The starting design is a 65-residue minibinder that lays a four-stranded sheet against the helices of a TolA C-terminal domain-containing protein from Pantoea. All structures and outcomes here are computed predictions, untested by experiment.

Target: MKKLIGVLFVMALAGCGTTQSDHSQTNYKPLPASAPASERIAQIKQKCESENHFEGNKQEVNMWLCEYTNAVLSQFYDVNSYAGKYCNVRIKQPEGQMPVSIKSEGGDPGLCSAVIGVIKETIKAGIFPKMPKVLGGEVASRFAPN

Starting design: MEEEEFEFEFSFFQLYNGEFMSMKFKMTGKKNGNGYYLKMEIEIKIGDHYLKIEFYIFEPDEEEK

Predicted complex (target, then binder):
């Protein structure tokens, strides 16, 4: 049981000055909505890159999914009020662009309205990830808070 | 059955804005006939909050090139 995980030290100092890179990912603090969108998405990308252990096409797939999930999570404050419900959502999003269609395909009407609204706010905030080529421009997802 | 299956899964743990967060990624795939079926599940717990998002993705056969 004592798997000691997470001592993420960078002990090497490469130069003459003091370099501190001991800031591990132990406390991720999402930037507030008032921060510039480019900084918010850069933070999300950095988090997702550090967590991505896939390679090739699977890496690109996971990057979009991770960025999508984290962007939505940062905007979905009341998701647990829908515990036990689900919503199926289909997004059409041309390569390199923002989504052009967001539709529910079934589930709880209240949750679906909330999910679609959060996705739209994420796009409006400028932090929704651009579609990679490997996903083909269409993704179906099912949201299931508990 | 004649399906070929694969599965990758891993978890990350961190603090998210001061609360303990666990995030689990599970990717499963099936080759069935002439195509691939790809599913990704992302399961997130932050404090008492829970969200699961399942993604359904079909990959075309790209090995013909």
């Amino acid at each position: 049981m004592k798997k000691l995980i997470g001592v993420l030290f960078v002990m090497a100092l490469a130069g003459c000055g003091t370099t501190q890179s001991d800031h591990s990912q132990t406390n991720y603090k999402p930037l507030p909505a008032s921060a510039p969108a480019s900084e918010r998405i850069a933070q999300i990308k950095q988090k997702c890159e550090s967590e991505n252990h896939f390679e090739g096409n699977k890496q690109e797939v996971n990057m979009w999914l991770c960025e999508y999930t984290n962007a939505v999570l940062s905007q979905f404050y009341d998701v647990n009020s829908y515990a036990g419900k689900y919503c199926n959502v289909r997004i059409k999003q041309p390569e390199g662009q923002m989504p052009v269609s967001i539709k529910s395909e079934g589930g709880d009407p209240g949750l679906c309205s909330a999910v679609i609204g959060v996705i739209k706010e994420t796009i409006k905030a400028g932090i929704f990830p651009k579609m990679p080529k490997v996903l083909g421009g269409e993704v179906a997802s099912r949201f299931a808070p508990n | 059955m004649e399906e070929e299956e694969f599965e990758f899964e891993f978890s990350f743990f961190q603090l998210y804005n001061g609360e303990f967060m666990s995030m689990k990624f599970k990717m499963t795939g099936k080759k069935n006939g002439n195509g691939y079926y790809l599913k990704m599940e992302i399961e997130i717990k932050i404090g008492d909050h829970y969200l699961k998002i399942e993604f359904y993705i079909f990959e075309p056969d790209e090995e013909e090139k």

The binder's first strand rests phenylalanines around target His53 and Phe54, then pairs with the backbone of target Tyr28. The middle strands cover the helix carrying target Leu65 and Thr69. The fourth strand hydrogen-bonds along the target's backbone from Ala140 to Asn146. Each variant below is made from, and compared with, the best design so far, called the parent sequence. Swaps always refer to the binder.

## Variant 1: along the first strand

Phe10His, Gln14Tyr and Tyr16Glu come together. Phe10 lies against target His53 and Phe54, Gln14 hydrogen-bonds to target Lys47, and Tyr16 meets target Tyr28, Pro30 and Leu73.

The predicted effect on binding is a probable impairment. The variant cannot be placed reliably, perhaps because polar groups replace rings that covered nonpolar surface.

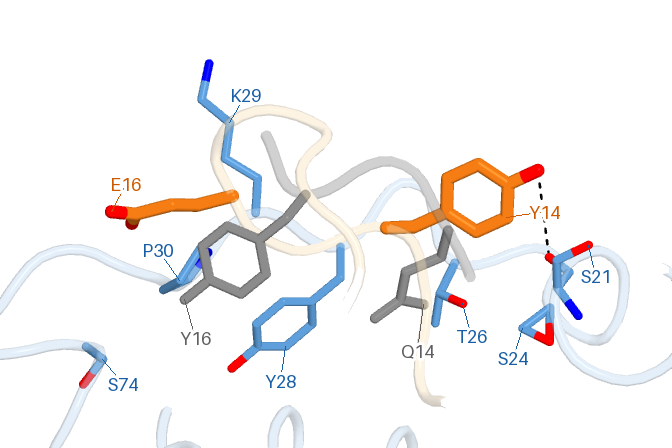
Tyr16Glu and Gln14Tyr near target Thr26, Tyr28 and Pro30, with old side chains gray, new ones orange and target residues blue. Here and below, any dashes link polar atoms that lie close in one sampled model; the text goes by what most predictions agree on, which may be fewer bonds.

## Variant 2: asparagines and branched chains

The swaps are Phe12Asn, Tyr16Asn, Ile42Val and Leu51Ile. In order, the old residues touch target Glu51 and His53, the Tyr28 patch, Leu65 and Thr69, and Pro145.

Against the target, this variant is predicted to perform worse than the parent sequence. No dependable arrangement emerges, and lost hydrophobic bulk is a plausible cause.

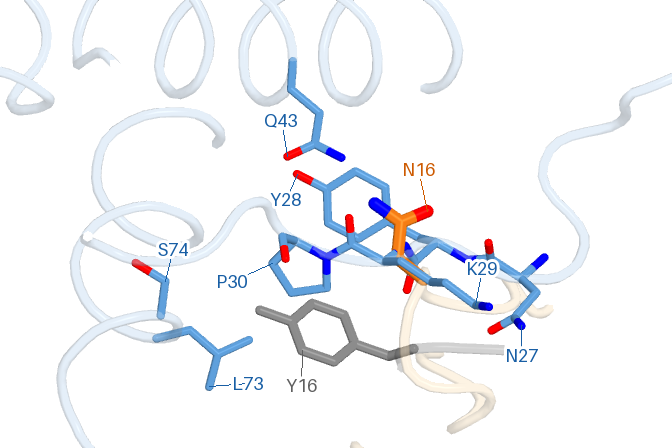
Tyr16Asn, overlaid on the parent's pose, near target Tyr28, Pro30 and Leu73.

## Variant 3: positions 27 and 57

Met27Phe stiffens a side chain lying against target Phe54 and Lys58, while Ile57Thr adds polarity to one touching target Leu135.

The prediction is a worse binder. Its placement is uncertain, so the fault could lie with either swap.

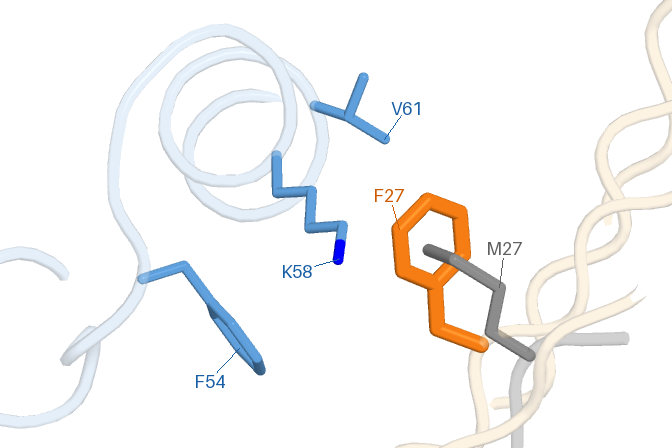
Met27Phe beside target Phe54, Lys58 and Val61.

## Variant 4: positions 17 and 57

Asn17Gln lengthens a loop residue that pairs with the backbone of target Tyr28 and touches Pro30. Ile57Tyr puts a ring by target Leu135.

On the target, the pair computes as a probable impairment. There is no trustworthy structure to explain why.

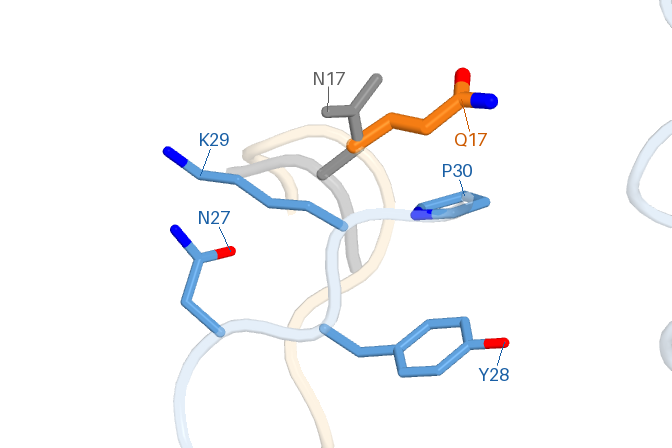
Asn17Gln, overlaid on the parent's pose, beside target Asn27 through Pro30.

## Variant 5: a lysine and a leucine

Phe8Lys replaces a ring resting on target Phe54, and Ile57Leu moves a methyl branch next to target Leu135.

This variant is predicted to perform far better than the parent sequence, and takes its place. Lys8 still lies along target Phe54 and adds a hydrogen bond to the backbone of His53. Leu57 nestles among target Leu65, Leu135 and Val139. Lysine's greasy stem and polar tip may suit the loop, and leucine the hydrophobic pocket, but their contributions cannot be separated.

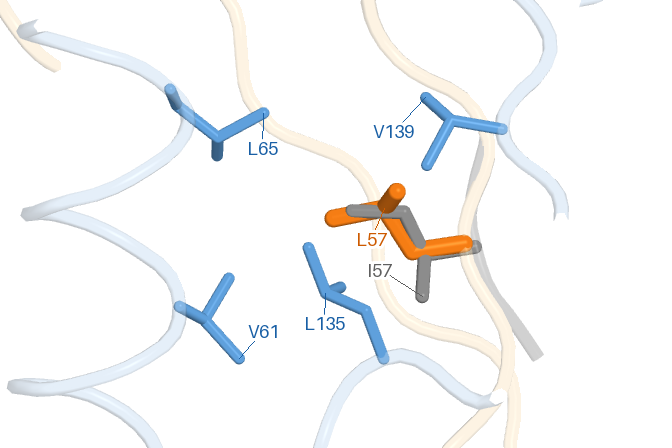
Ile57Leu among target Val61, Leu65, Leu135 and Val139.

## Variant 6: rings on opposite edges

Gln14Tyr replaces the hydrogen-bond partner of target Lys47. Tyr56Trp enlarges a residue that both touches target Ala140 and pairs with its backbone.

The result is a far worse predicted binder, with no reliable placement. Either larger side chain might be hard to accommodate.

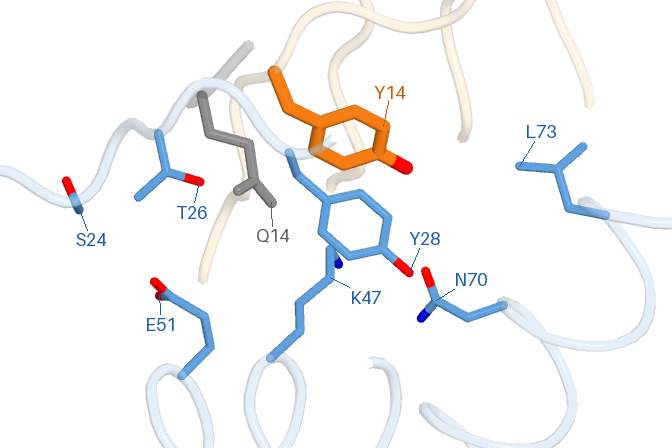
Gln14Tyr near target Tyr28, Lys47, Glu51 and Asn70.

## Variant 7: positions 25, 57 and 59

The swaps are Phe25Gln, Leu57His and Glu59Tyr. Phe25 touches target Phe54, Asn62 and Cys66, Leu57 occupies the pocket by target Leu135, and Glu59 has no consistent partner.

Their modelled effect is a probable impairment, and a large one. The complex is too uncertain to inspect, but polar groups at 25 and 57 would plausibly suit those nonpolar surroundings poorly.

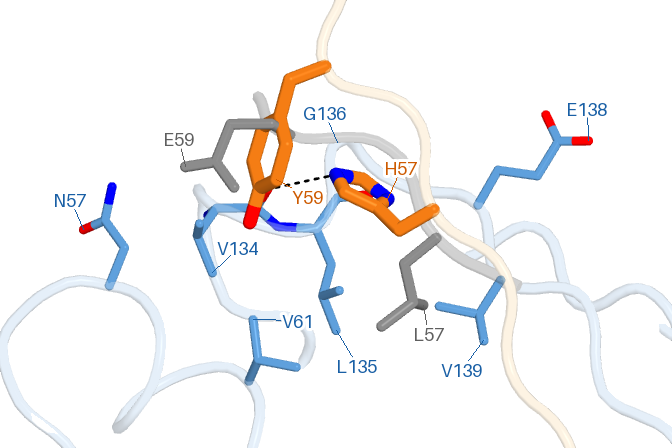
Leu57His and Glu59Tyr near target Asn57, Val61, Leu135 and Val139.

## Variant 8: positions 8, 53, 55 and 59

Lys8Thr, Ile53Val, Phe55Val and Glu59Leu arrive together. Lys8 meets target His53 and Phe54, Ile53 touches target Phe143, and Phe55 covers target Leu65, Tyr68 and Ser141. Glu59 is unengaged.

Against the target, the variant is expected to perform far worse than the parent sequence. It finds no convincing position, possibly because the valines leave the center of the interface underfilled.

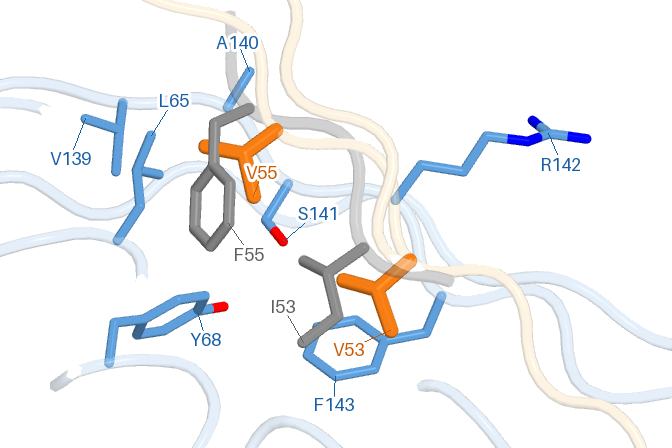
Phe55Val and Ile53Val facing target Leu65, Tyr68, Ser141 and Phe143.

## Variant 9: along the fourth strand

The swaps are Lys52Tyr, Glu59Met and Pro60Leu. Lys52 pairs with the backbone of target Ala144, while the other residues make no lasting contact.

The prediction is a better binder, which becomes the parent sequence. Tyr52 keeps the pairing and also leans on target Ala144. Met59 reaches target Asn57, Lys58 and Val61. Leu60 touches target Val134, and its backbone bonds to target Val134 and Asn57. Binder Phe58 now pairs with target Gly136. Proline lacks a backbone NH, so removing it may let the strand pairing extend, though any of these swaps could contribute.

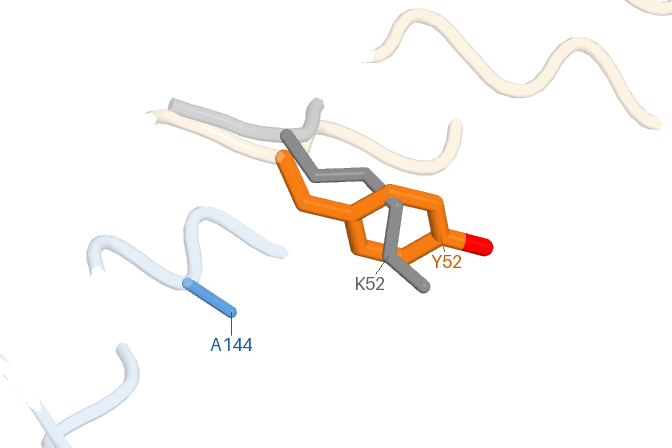
Lys52Tyr beside target Ala144.

## Variant 10: positions 3, 6, 52 and 57

This variant carries Glu3Ser, Phe6Leu, Tyr52Glu and Leu57Ile. Glu3 forms a salt bridge with target Lys58, which Phe6 also touches. Tyr52 lies over target Ala144, and Leu57 sits in its pocket.

On the target, the set computes as a probable impairment of large size. The salt bridge, the side-chain contact with target Ala144 and backbone bonds to target Asn27 and Gly136 disappear. Leu6 and Ile57 keep their predecessors' partners, so the contacts point more toward positions 3 and 52, and show no advantage of leucine over isoleucine at 57.

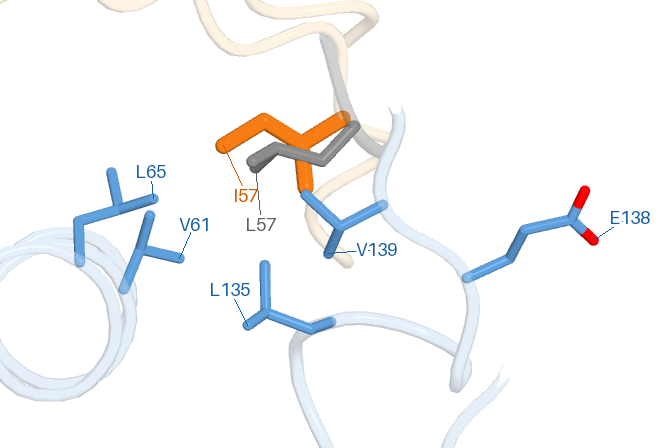
Leu57Ile among target Leu65, Leu135 and Val139.

## Variant 11: positions 8 and 15

Lys8Ile replaces the residue bonded to the backbone of target His53. Leu15Tyr changes one that touches target Asn27 and pairs with Tyr28.

The variant is predicted to perform on par with the parent sequence, which stays. Ile8 gives up the hydrogen bond but contacts target Phe54 and Lys58, and Tyr15 adds backbone pairing with target Thr26. These changes may offset each other, or each may matter little.

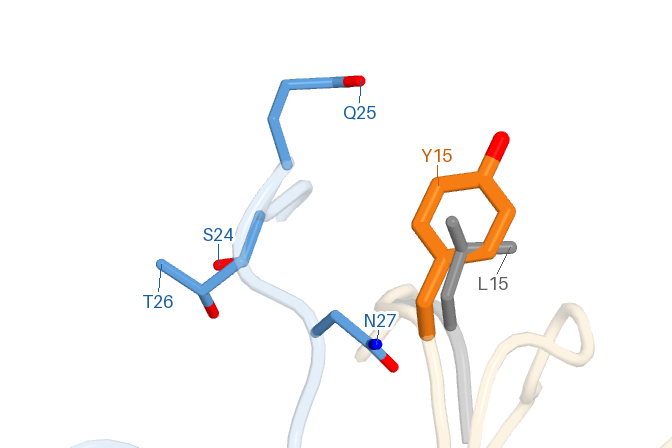
Leu15Tyr alongside target Ser24 through Asn27.

## Variant 12: positions 10, 38 and 55

The swaps are Phe10His, Leu38Gln and Phe55Tyr. Phe10 touches target Gln20, His53 and Phe54, Leu38 meets target Val61, and Phe55 covers target Leu65, Tyr68 and Ser141.

Together they give a far worse predicted binder. Yet His10 gains hydrogen bonds to target Asp22 and the Glu51 backbone, and Tyr55 bonds to target Thr69, while Gln38 loses target Val61. Burying a polar group means stripping away its water, a cost these new bonds may not repay.

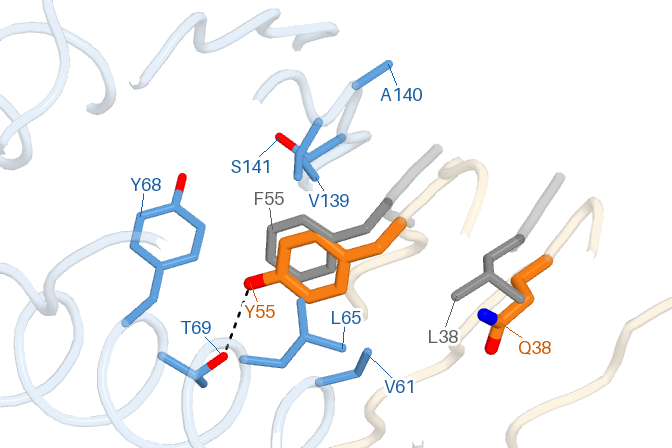
Phe55Tyr and Leu38Gln near target Val61, Leu65, Tyr68 and Thr69.

## Variant 13: a methionine and two valines

Gln14Met changes a residue that only grazes the target in this parent, near its Tyr28, Lys47 and Glu51. Ile44Val and Ile46Val shorten side chains touching target Leu73.

The predicted effect is a probable impairment. The binder shifts, Met14 settles against target Tyr28 and Pro30, and Val46 loses contact. Lys8 also drops its bond to target His53. The repositioning may cost more than methionine gains.

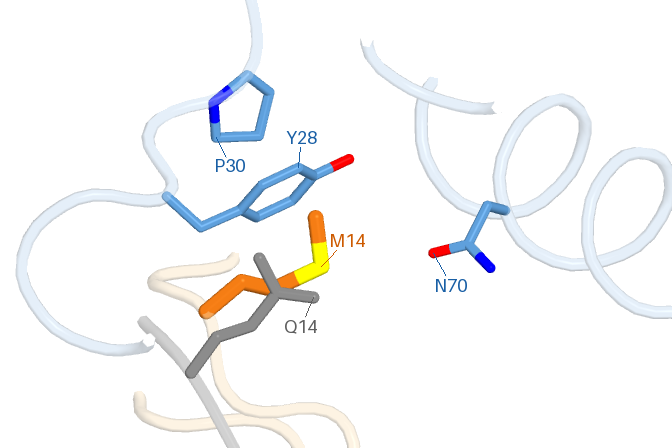
Gln14Met near target Tyr28, Pro30 and Asn70, with the parent overlaid on the variant's pose.

## Variant 14: positions 6, 27, 50 and 53

The swaps are Phe6Val, Met27Ile, Tyr50Glu and Ile53Val. Phe6 touches target Lys58, and Met27 spans target Phe54, Lys58 and Val61. Tyr50 lies on target Asn146, and Ile53 on target Phe143.

Against the target, this variant is modelled to perform far worse than the parent sequence. The binder moves, Ile27 merely brushes target Asn62, and Glu50 keeps only its backbone pairing. Val6 meets target Phe54 and Val53 retains target Phe143, but Phe10 leaves target His53 and Phe54. Shorter side chains may fail to hold the sheet in place.

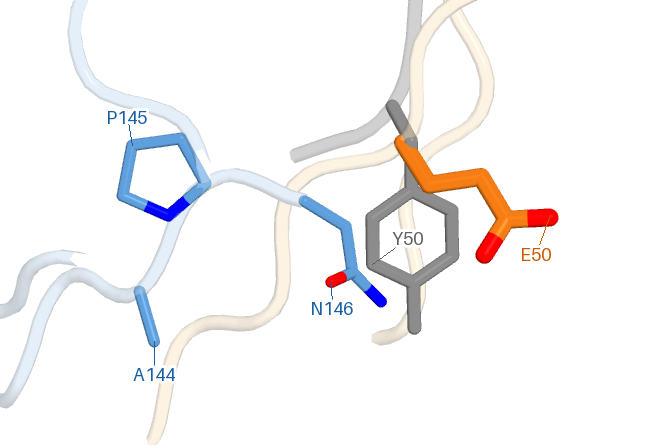
Tyr50Glu beside target Ala144, Pro145 and Asn146.

## Variant 15: positions 12, 15, 53 and 60

Phe12Ile, Leu15Tyr, Ile53Trp and Leu60Lys come together. In order, the old residues contact target Asp22, Glu51 and His53; Asn27 and Tyr28; Phe143; and Asn57 and Val134.

The prediction is a better binder, and it becomes the parent sequence. Trp53 bridges from target Phe143 to the helix at Tyr68, Thr69 and Val72. Lys60 adds a hydrogen bond to the backbone of target Lys133. Ile12 retains only target Glu51, and Tyr15 keeps the old partners. Filling the space between target strand and helix is an attractive explanation, although tryptophan is not tested alone.

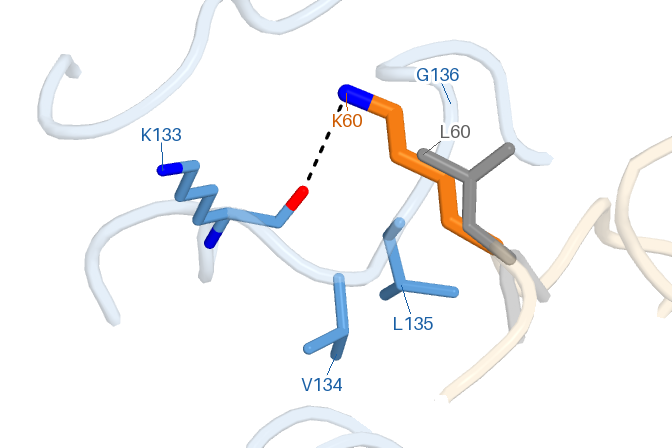
Leu60Lys beside target Lys133 through Gly136.

## Variant 16: the end of the first strand

The swaps are Phe13Ser, Gln14Tyr and Tyr16Glu. Phe13 touches target Ser21 and pairs with Asp22, Gln14 bonds to target Lys47 and Glu51, and Tyr16 meets target Tyr28, Pro30, Lys47 and Leu73.

On the target, these compute as a probable impairment. Tyr14 bonds to target Asn70 and Glu16 forms a salt bridge with target Lys47, but Ser13 hardly engages, and Lys8 and Phe10 lose target His53. The losses appear to outweigh the new polar pairs.

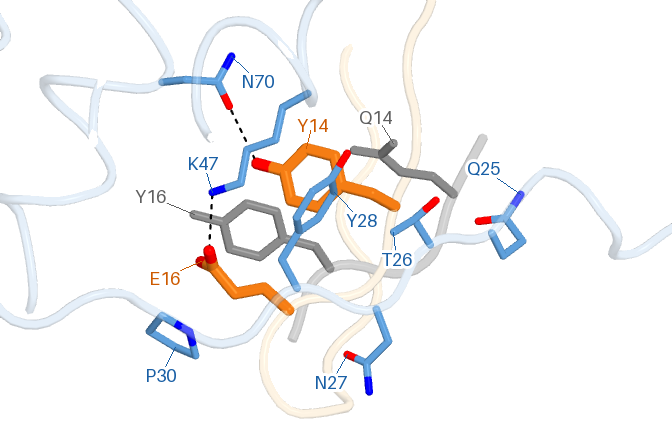
Tyr16Glu and Gln14Tyr near target Tyr28, Pro30, Lys47 and Asn70.

## Variant 17: positions 42 and 58

Ile42Met alters a contact with target Leu65 and Thr69. Phe58Tyr adds a hydroxyl to a residue whose backbone pairs with target Gly136.

The variant is expected to perform on par with the parent sequence, and is not kept. Both new residues retain those contacts, suggesting that methionine covers much the same surface and that the backbone pairing is indifferent to the hydroxyl.

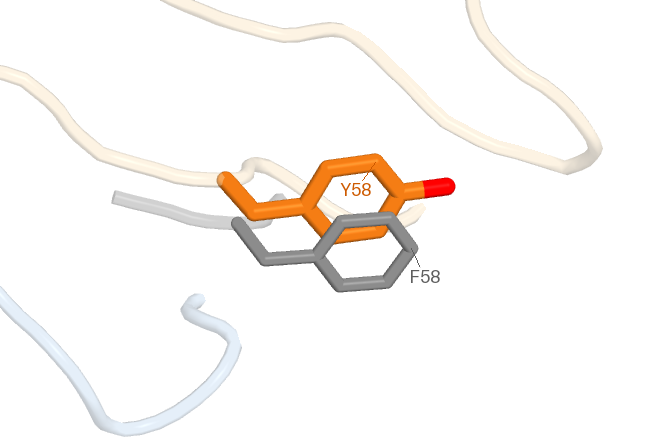
Phe58Tyr, with no target residue near enough to draw.

## Variant 18: positions 5 and 14

Glu5Val changes a residue with no regular partner on the target. Gln14Tyr replaces the amide bonded to target Lys47 and Glu51.

The pair makes a far worse predicted binder. Neither new residue holds a contact, and binder Phe13 and Asn17 lose backbone bonds to target Asp22 and Asn27, respectively. Losing glutamine is the likelier cause, since every variant replacing it fares worse, but Glu5Val cannot be excluded.

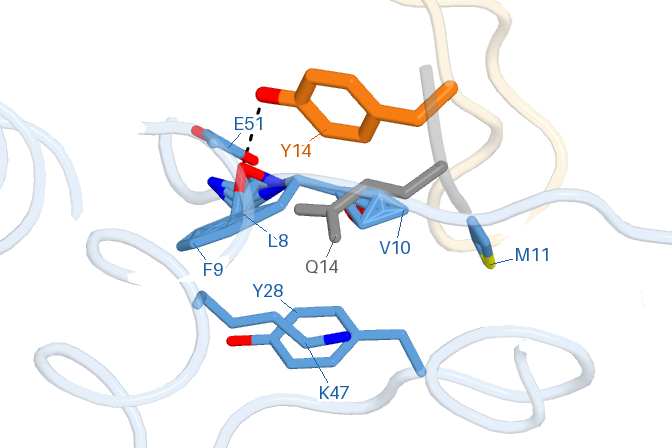
Gln14Tyr with target residues including Tyr28, Lys47 and Glu51.

## What this target wants

The best design is variant 15, predicted to bind far better than the start. It carries Phe8Lys, Phe12Ile, Leu15Tyr, Lys52Tyr, Ile53Trp, Ile57Leu, Glu59Met and Pro60Lys.

Final design: MEEEEFEKEFSIFQYYNGEFMSMKFKMTGKKNGNGYYLKMEIEIKIGDHYLYWEFYLFMKDEEEK

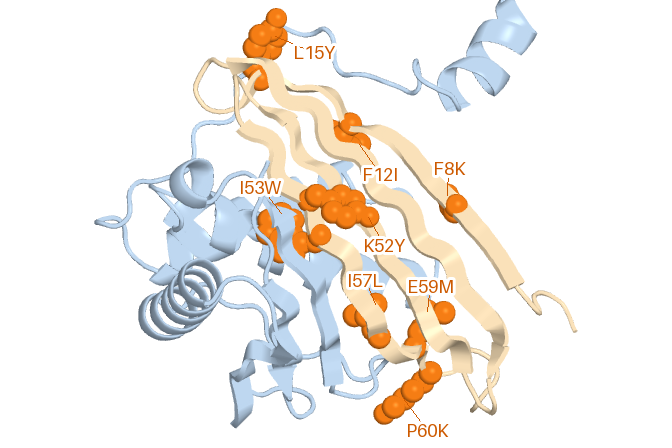
The final complex, with the target pale blue, the binder pale orange and side chains that differ from the start as orange spheres.

The predictions favor a long edge strand, with even binder positions from 50 to 60 pairing with the target's backbone and no proline at 60. Between them they favor hydrophobic side chains: a large aromatic at 53 against target Tyr68 and Phe143, phenylalanine at 55, leucine at 57 by target Leu135, and methionine at 59 by target Val61.

Across the rest of the sheet, they favor keeping Phe10 and Met27 against target Phe54, Glu3 near target Lys58, Gln14 by target Lys47 and Glu51, and Tyr16 against target Tyr28 and Pro30. Binder positions 8, 15, 42 and 58 tolerate some variation.

Because the swaps come in groups, each preference is an inference. Taken together, the predictions argue against shrinking 53 or 55, placing tyrosine at 14, or trading nonpolar packing at 10, 16, 38, 55 or 57 for polar groups, even when a new hydrogen bond or salt bridge results.